Our target is an allene oxide cyclase barrel-like domain-containing protein from Streptomyces, possibly just one domain of it: MSDVGGRSCQVIHVESEELTTQCLITIELERGSLTMQSLWSGRTSSLDMAVTGGTGVYGNARGTARYWDIATPDERLRAEILR

Our starting binder is a 126-residue nanobody: QVQLVESGGALVQPGGSLRLSCAASGFTSSIIVVRWYRQAPGKEREWVAAISNIVNLTTYEDSVKGRFTISRDDARNTVYLQMNSLKPEDTAVYYCAAASKPSFYIGEIHWDDDHWGQGTQVTVSS

Predicted starting complex, target first:
């Protein structure tokens, strides 16, 4: 799977021309990285994700993230990391 | 560095079609979204369409839905805006922009457009 900017969504299921993708997002930050993943149907501009790990100061990060208004100028991602 | 060059702007009659191109070079693997904007004389620049590399989503401003289609050719590092059923109110300079670097803002991550092309003029008139 080829990535742009460390991001990937891979089709894992096709039914009646509907696609379900598994999305893995790695965000490079100044002091480390965060990794998160979810399923995505291709139909919404928002996405709830599990934070599955990270590097650097985010080592062993777990939590949730919400990514909304995707692809618009107002897109945002907010991660809530468990202690 | 990322560099963007638009092309394809022209004079067309109402109801006509054009395809704009936004060719990217440099660190193109860092681009997470490409957005088209337009600015008519005396008006504020407005968002038109976007294509995300994160979740393979295309989005459109309401006034162009059904008429404009954004697409991407990864082999050529080029994003296209196919504009159909053009109207005089579509007359503007069209810009492509790309976001590549995240910004933190109060616990949120966002990608502001940090690379811009020079623009290409689209004129729709009789």
């Amino acid at each position: 799977m080829s990535d742009v900017g460390g991001r990937s969504c891979q089709v894992i299921h096709v039914e009646s021309e509907e696609l379900t993708t598994q999305c893995l997002i790695t965000i490079e930050l100044e002091r480390g990285s965060l990794t998160m993943q979810s399923l995505w149907s291709g139909r919404t501009s928002s996405l709830d994700m599990a934070v599955t790990g990270g590097t650097g100061v985010y080592g062993n990060a777990r939590g949730t993230a919400r990514y909304w208004d995707i692809a618009t100028p107002d897109e945002r991602l907010r991660a809530e990391i468990l202690r | 560095q990322v560099q963007l060059v638009e092309s394809g702007g022209a004079l067309v009659q109402p109801g006509g079609s054009l395809r704009l191109s936004c060719a990217a070079s440099g660190f193109t693997s860092s681009i997470i979204v490409v957005r088209w904007y337009r600015q008519a004389p005396g008006k504020e620049r407005e968002w038109v369409a976007a294509i995300s590399n994160i979740v393979n989503l295309t989005t459109y401003e309401d006034s162009v839905k059904g008429r404009f289609t954004i697409s991407r050719d990864d082999a050529r590092n080029t994003v296209y805006l196919q504009m159909n059923s053009l109207k005089p109110e579509d007359t503007a300079v069209y810009y492509c922009a790309a976001a590549s670097k995240p910004s933190f803002y109060i616990g949120e991550i966002h990608w502001d457009d940090d690379h811009w092309g020079q623009g290409t003029q689209v004129t729709v008139s009789s």

Residues are numbered sequentially along each chain, not by an antibody scheme. Every structure and outcome here is computed, with no binding experiment behind it.

Let's look at the site. The nanobody's CDR3 loop lays Ile109 and Trp111 on a hydrophobic patch made by target Ile27, Leu29, Tyr67 and Leu77. From CDR2, Val55 and Leu57 rest against target Trp40 and Ile70. Binder Arg35 and Trp47 meet the target loop at Thr72 and Pro73, and Arg35 also forms a salt bridge with target Glu75.

We begin with Ile31→Trp, Ile54→Lys and His110→Tyr together, and predicted binding goes down. In the starting binder, Ile31 of CDR1 grazes target Val4, Ile54 of CDR2 lies against target Arg7, Ile25 and Tyr67, and His110 of CDR3 leans on target Arg76. The variant cannot be placed reliably, so we have no new contacts to read and cannot single out a swap. We keep the starting design.

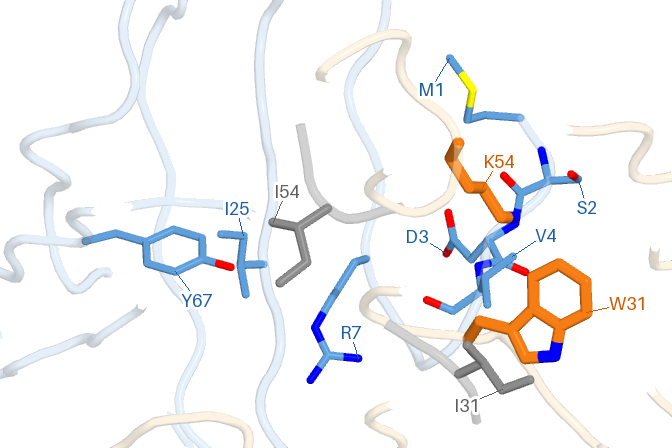
Ile54→Lys and Ile31→Trp are laid onto the earlier pose near target Val4, Arg7, Ile25 and Tyr67, with old side chains gray, new ones orange and target residues blue. Only one of the repeated predictions is pictured each time, with dashes for its possible hydrogen bonds; the description keeps to bonds found in a majority of the models.

With Val33→Lys, the modelled binder may well hold the target more avidly. This CDR1 valine only brushes target Ala71 and Glu75, whereas lysine reaches Glu75 and forms a salt bridge, a plausible source of the gain. Elsewhere, binder Phe104 gains packing, while binder Arg35 loses its hold on target Thr72 and Pro73. This becomes the best design so far.

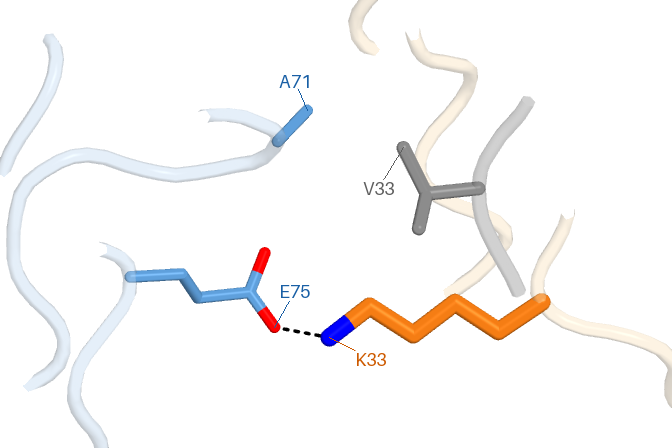
Val33→Lys is shown beside target Ala71 and Glu75.

Pairing Ile54→Arg with Leu57→Tyr seems to diminish predicted affinity sharply. Both swaps replace aliphatic CDR2 side chains that sit on hydrophobic surface, Ile54 on target Ile25 and Tyr67, and Leu57 on target Trp40 and Ile70. Added charge or bulk could be the trouble, but without a trustworthy pose we cannot tell. We drop both.

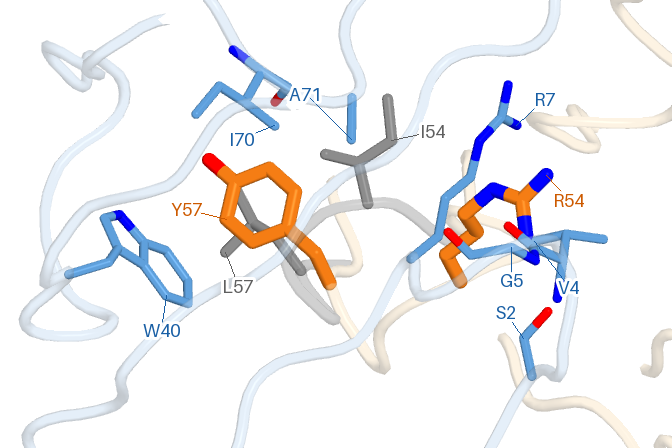
Leu57→Tyr and Ile54→Arg are laid onto the earlier pose near target Arg7, Trp40, Ile70 and Ala71.

According to the structural model, Phe104→Ser decreases binding. This CDR3 ring nestles among target Leu29, Leu34, Tyr58, Ala79 and Ile81. A small, polar serine presumably cannot cover such a greasy surface, although the variant's placement is too uncertain to show that. Phenylalanine stays.

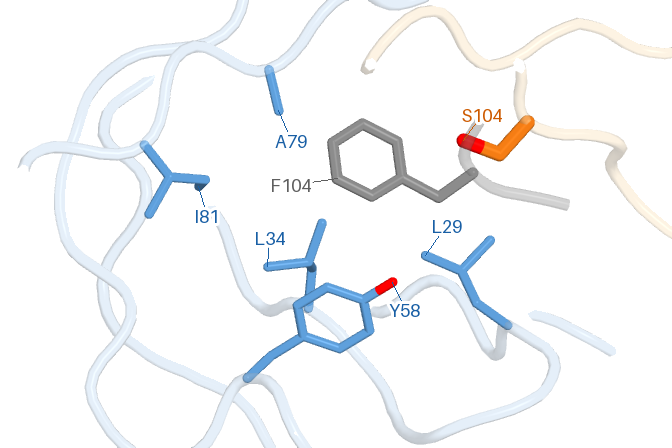
Phe104→Ser appears among target Leu29, Leu34, Tyr58, Ala79 and Ile81.

Now take Gly107→Glu: computed binding falls steeply. The glycine, in CDR3, makes a backbone-to-backbone hydrogen bond with target Ala79. Glycine allows close approaches and backbone angles that other residues resist, so glutamate may distort the loop here. No dependable pose emerges to check this, and we keep glycine.

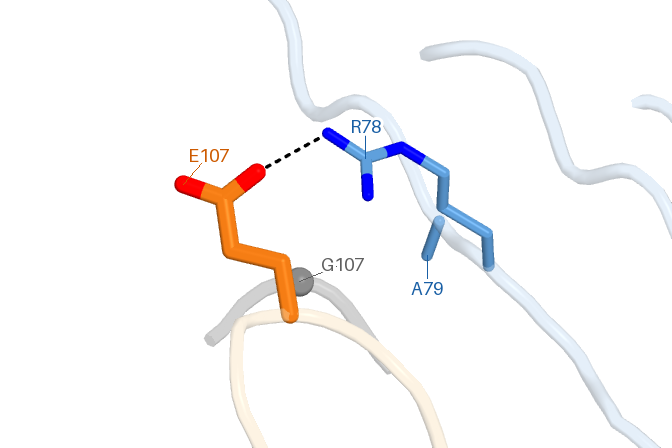
Gly107→Glu is drawn with target Arg78 and Ala79.

With Asn53→Tyr, the binder is predicted to bind more avidly. The CDR2 residue itself explains little, since asparagine and tyrosine both just skim target Arg7. Around it, binder Ile54 gains a backbone hydrogen bond to target Ser8, and binder Ile109 picks up target Leu29. These may outweigh two apparent costs: binder Ser52 leaves target Ala71, and binder Arg72 approaches the like-charged target Arg7. We carry tyrosine forward.

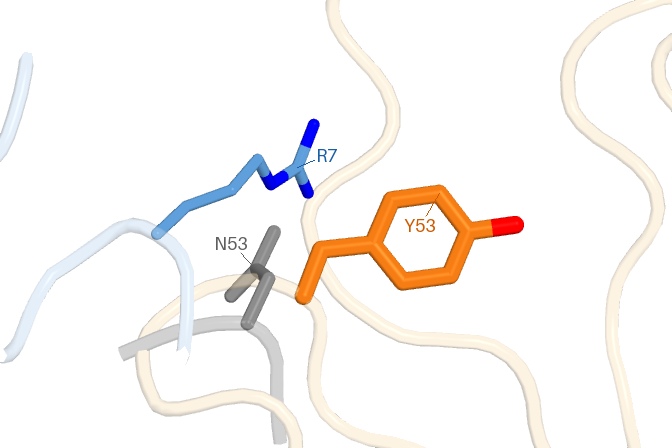
Asn53→Tyr is shown next to target Arg7.

Combining Asn56→Asp with Trp111→Phe seems to enhance modelled affinity. In CDR2, an asparagine that hardly reaches target Asp3 and Gly6 becomes an aspartate salt-bridged to target Arg7. In CDR3, the smaller ring keeps target Tyr67 and Leu77 and trades Glu75 for Ile27, a more natural partner for a hydrophobic group. Binder Ile109 does lose target Leu29. Either swap could account for the gain, and both enter the best design so far.

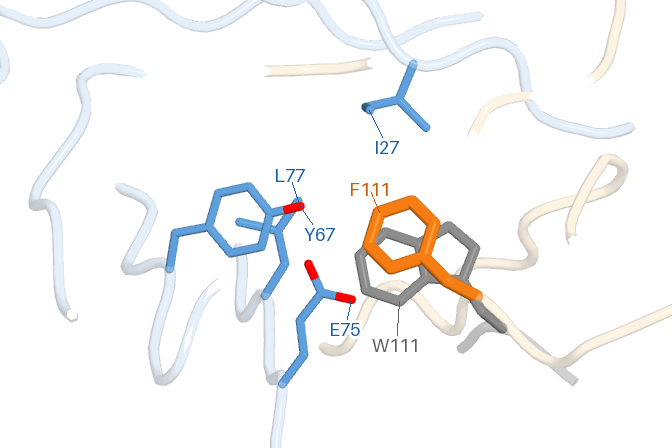
Trp111→Phe appears with target Ile27, Tyr67, Glu75 and Leu77.

In the model, Pro102→Trp decreases binding to the target. This CDR3 proline touches target Ile27 and Leu29. Tryptophan, for all its size, keeps only Ile27, and binder Phe111 loses its own contact with that residue. The large ring may crowd its neighbour, or the loop may miss proline's stiffness. We keep proline.

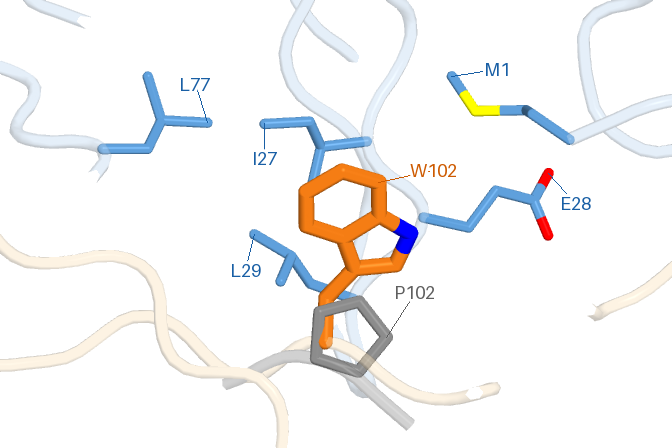
Pro102→Trp is drawn near target Ile27, Glu28, Leu29 and Leu77.

Next come Lys33→Val, Phe104→Leu and Glu108→Val, and predicted binding goes up. The restored Val33 gives up the salt bridge to target Glu75 and rests on target Ala71, while binder Arg35 gains hydrogen bonds to the target backbone at Ala71 and Thr72. Leu104 only grazes target Leu29 and Tyr58, much less than the ring covered. In CDR3, position 108 exchanges salt bridges with target Arg76 and Arg78 for packing against target Trp68 and Arg76.

Binder Thr59 and Gly107 also lose their hydrogen bonds to the target backbone. Exposed salt bridges often contribute little, because water competes for the charges, so the new packing and a better-seated Arg35 may repay these losses. We cannot divide the credit, and all three swaps go forward.

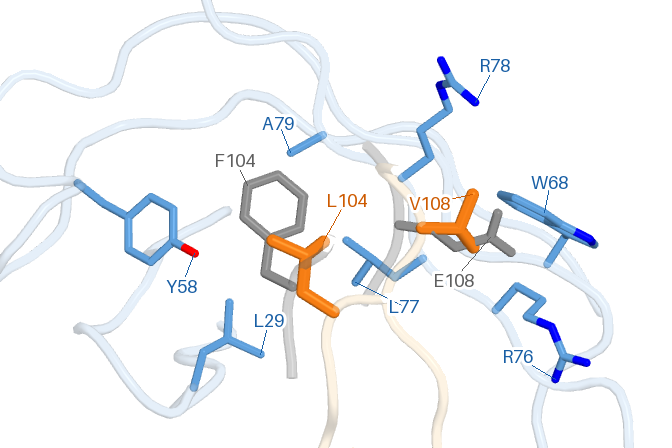
Phe104→Leu and Glu108→Val are shown with target Leu29, Tyr58, Trp68, Arg76 and Arg78.

With Ser52→Tyr, Ile109→Asn and Phe111→Arg, the binder is expected to bind far less avidly. Ser52 in CDR2 has only glancing contacts, but Ile109 and Phe111 together cover target Ile27, Leu29, Tyr67 and Leu77. Putting polar and charged groups on that patch is probably costly, though the tyrosine may contribute too. The variant finds no convincing pose, and we set it aside.

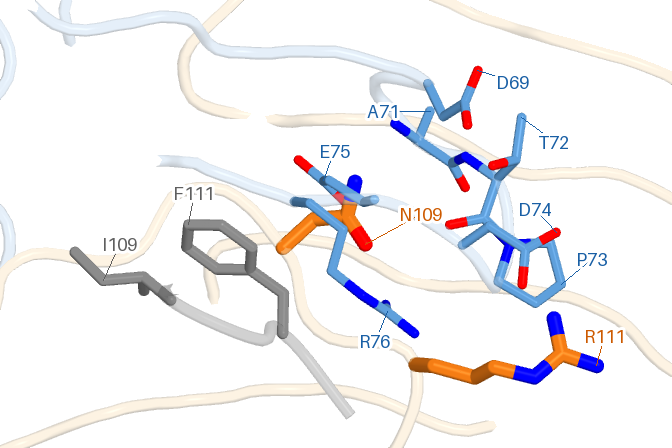
Ile109→Asn and Phe111→Arg are laid onto the earlier pose, with target Asp69 and Ala71 through Arg76 drawn.

Asp56→Gln with Ser103→Tyr seems to leave predicted affinity about intact. By now, binder Asp56 lies against target Gly5 and Gly6 and pairs with target Arg43, whereas glutamine merely brushes target Trp40. Position 103 in CDR3 skims target Leu29 either way, and binder Pro102 regains contact with that leucine. The salt bridge may be dispensable, or its loss offset. The best design so far is unchanged.

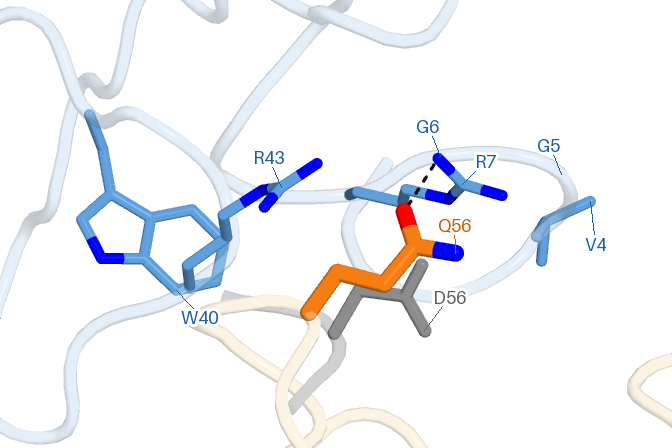
Asp56→Gln appears near target Gly5, Gly6, Arg7, Trp40 and Arg43.

According to the model, Tyr53→Pro, Asp56→Gly and Leu57→Tyr together decrease binding greatly. Position 53 loses its packing and backbone hydrogen bond with target Arg7, and position 56 loses all steady contact. Tyr57 actually touches more than leucine does, adding target Gly42, Thr44 and Ala71, so a wider footprint is no guarantee. Proline and glycine may also reshape CDR2. We keep none of these.

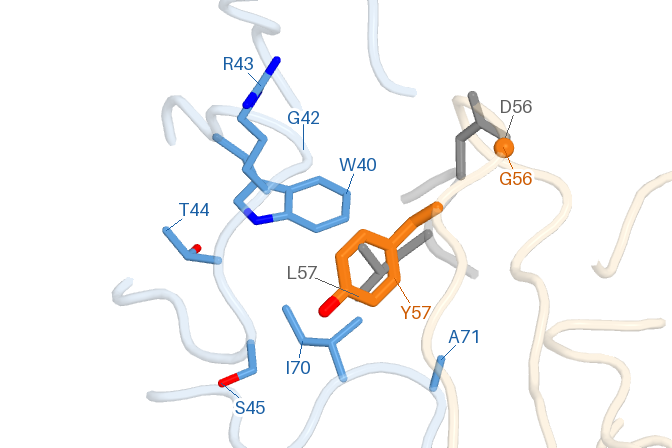
Leu57→Tyr and Asp56→Gly are drawn with target Trp40, Gly42, Arg43, Thr44, Ile70 and Ala71.

Consider Ser29→Phe with Tyr53→Leu: computed binding rises. Binder Ser29, in CDR1, has a backbone hydrogen bond to target Arg7, while its replacement makes no lasting contact. Leu53 only grazes that arginine, where tyrosine has both packing and a backbone bond. We see only losses, so the contacts do not explain the gain. This becomes the best design so far.

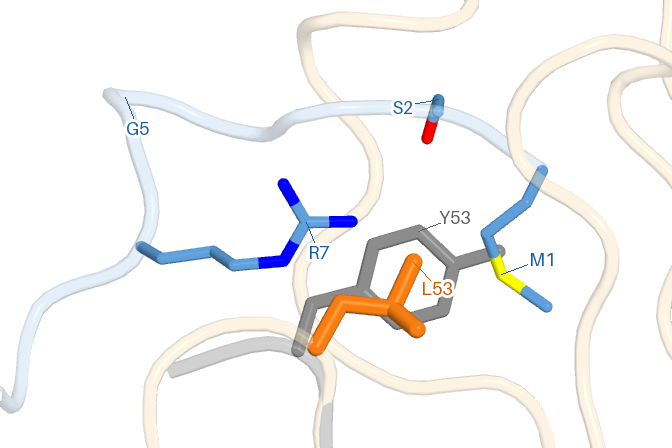
Tyr53→Leu is shown near target Met1, Ser2, Gly5 and Arg7.

With Leu57→Thr, the modelled binder may well bind much less avidly. Leucine spans target Trp40, Arg43 and Ile70, but the shorter, more polar threonine reaches only Trp40. Binder Ile54 and Asp56 also lose their backbone hydrogen bonds, to target Ser8 and Arg43 respectively. Because this swap comes alone, it suggests that leucine helps seat this whole stretch of CDR2. Leucine stays.

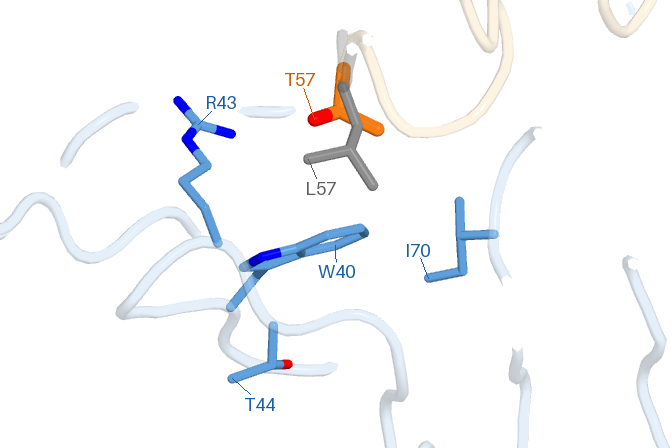
Leu57→Thr appears beside target Trp40, Arg43, Thr44 and Ile70.

Ala50→Arg seems to diminish predicted affinity severely. The methyl group of this CDR2 alanine sits directly against target Ala71. There is probably no room for a long, charged side chain, although we have no reliable pose to confirm a clash. We retain alanine.

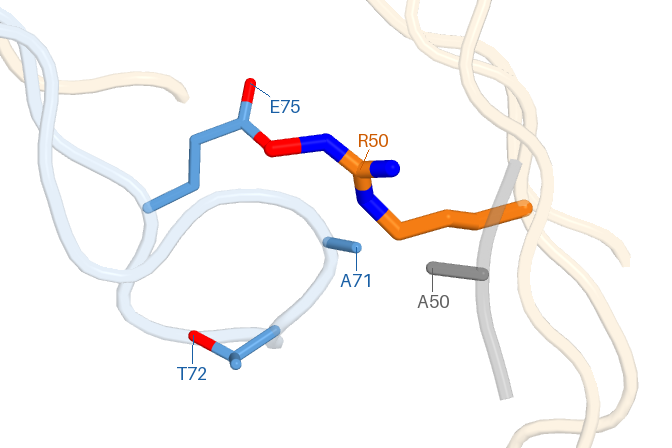
Ala50→Arg is drawn with target Ala71, Thr72 and Glu75.

In the structural model, His110→Tyr alone leaves binding essentially unaffected. Histidine both lies against target Arg76 and hydrogen-bonds to it, and tyrosine keeps just the packing. Elsewhere, binder Val108 loses target Trp68, while binder Arg72 gains a hydrogen bond to the backbone of target Asp3. Either ring appears serviceable, and we stay with histidine.

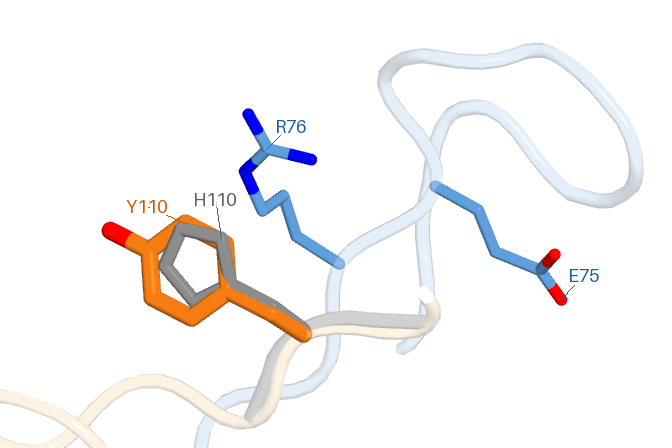
His110→Tyr is shown beside target Glu75 and Arg76.

For Val55→Ile with Ser103→Ile, predicted binding stays about where it is. Ile55 keeps valine's contacts with target Cys9 and Trp40 and adds target Ile70. Position 103 goes from brushing target Leu29 to having no stable partner. The extra packing brings no clear net benefit, so neither swap is kept.

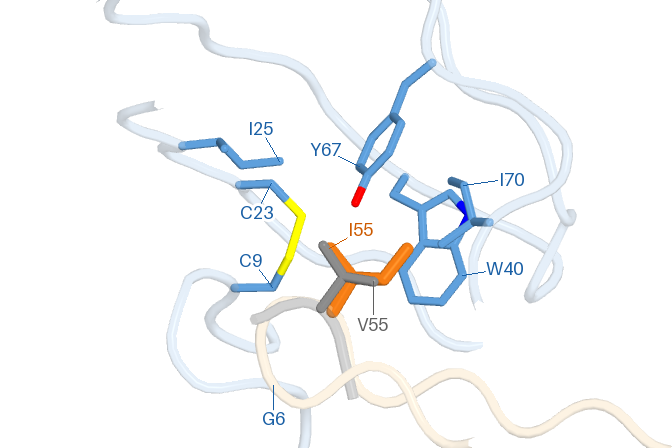
Val55→Ile appears among target Cys9, Ile25, Trp40, Tyr67 and Ile70.

With Ile54→Arg alone, the binder is expected to bind much as before. Isoleucine now holds target Ser8 backbone to backbone, and arginine keeps that hydrogen bond and adds a similar one with target Arg7. A main-chain contact may explain the tolerance. This casts suspicion on Leu57→Tyr in the earlier pairing, although the surrounding design has changed since then. We keep isoleucine.

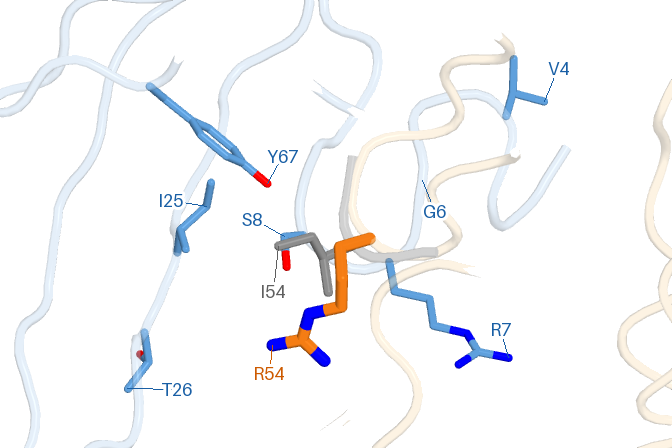
Ile54→Arg is drawn near target Arg7, Ser8, Ile25 and Tyr67.

The best design overall is therefore the variant that introduces Ser29→Phe and Tyr53→Leu. Relative to the start, it carries Ser29→Phe, Asn53→Leu, Asn56→Asp, Phe104→Leu, Glu108→Val and Trp111→Phe. Its predicted binding is far better than the starting design's, and its interface is modelled with confidence.

Here is its sequence: QVQLVESGGALVQPGGSLRLSCAASGFTFSIIVVRWYRQAPGKEREWVAAISLIVDLTTYEDSVKGRFTISRDDARNTVYLQMNSLKPEDTAVYYCAAASKPSLYIGVIHFDDDHWGQGTQVTVSS

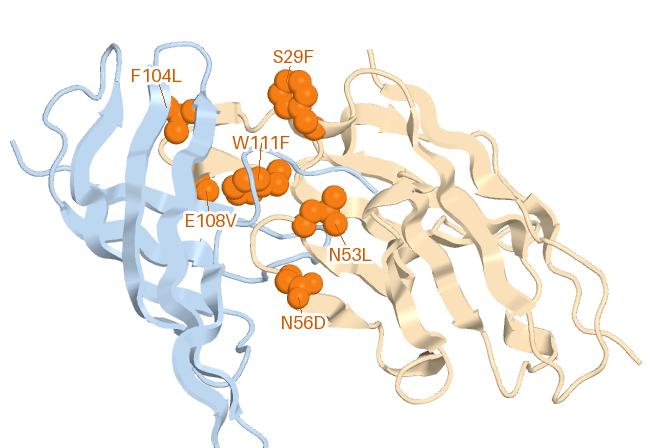
The whole final complex has the target in pale blue and the binder in pale orange, with side chains that differ from the start as orange spheres.

So what does this target want from a binder? In CDR3, the predictions favor hydrophobic side chains, Ile109 and Phe111, over target Ile27, Leu29, Tyr67 and Leu77, with Val108 and a ring at 110 against target Arg76. They favor keeping binder Pro102 and Gly107, and a nonpolar residue at 104. In CDR2, they favor leucine at 57, spanning target Trp40, Arg43 and Ile70, and valine or isoleucine at 55. Against the target loop from Ala71 to Glu75, they favor a small residue at binder position 50, with Arg35 supplying hydrogen bonds and a salt bridge and Trp47 supplying packing, though those two are never varied.

Binder positions 33, 53, 54, 56 and 103 each appear to allow more than one kind of side chain, depending on context. The single swaps to avoid, on these predictions, are arginine at 50, threonine at 57, tryptophan at 102, serine at 104 and glutamate at 107. Tyrosine at 57 and polar or charged residues at 109 and 111 also look unfavorable, though that evidence comes only from combined swaps.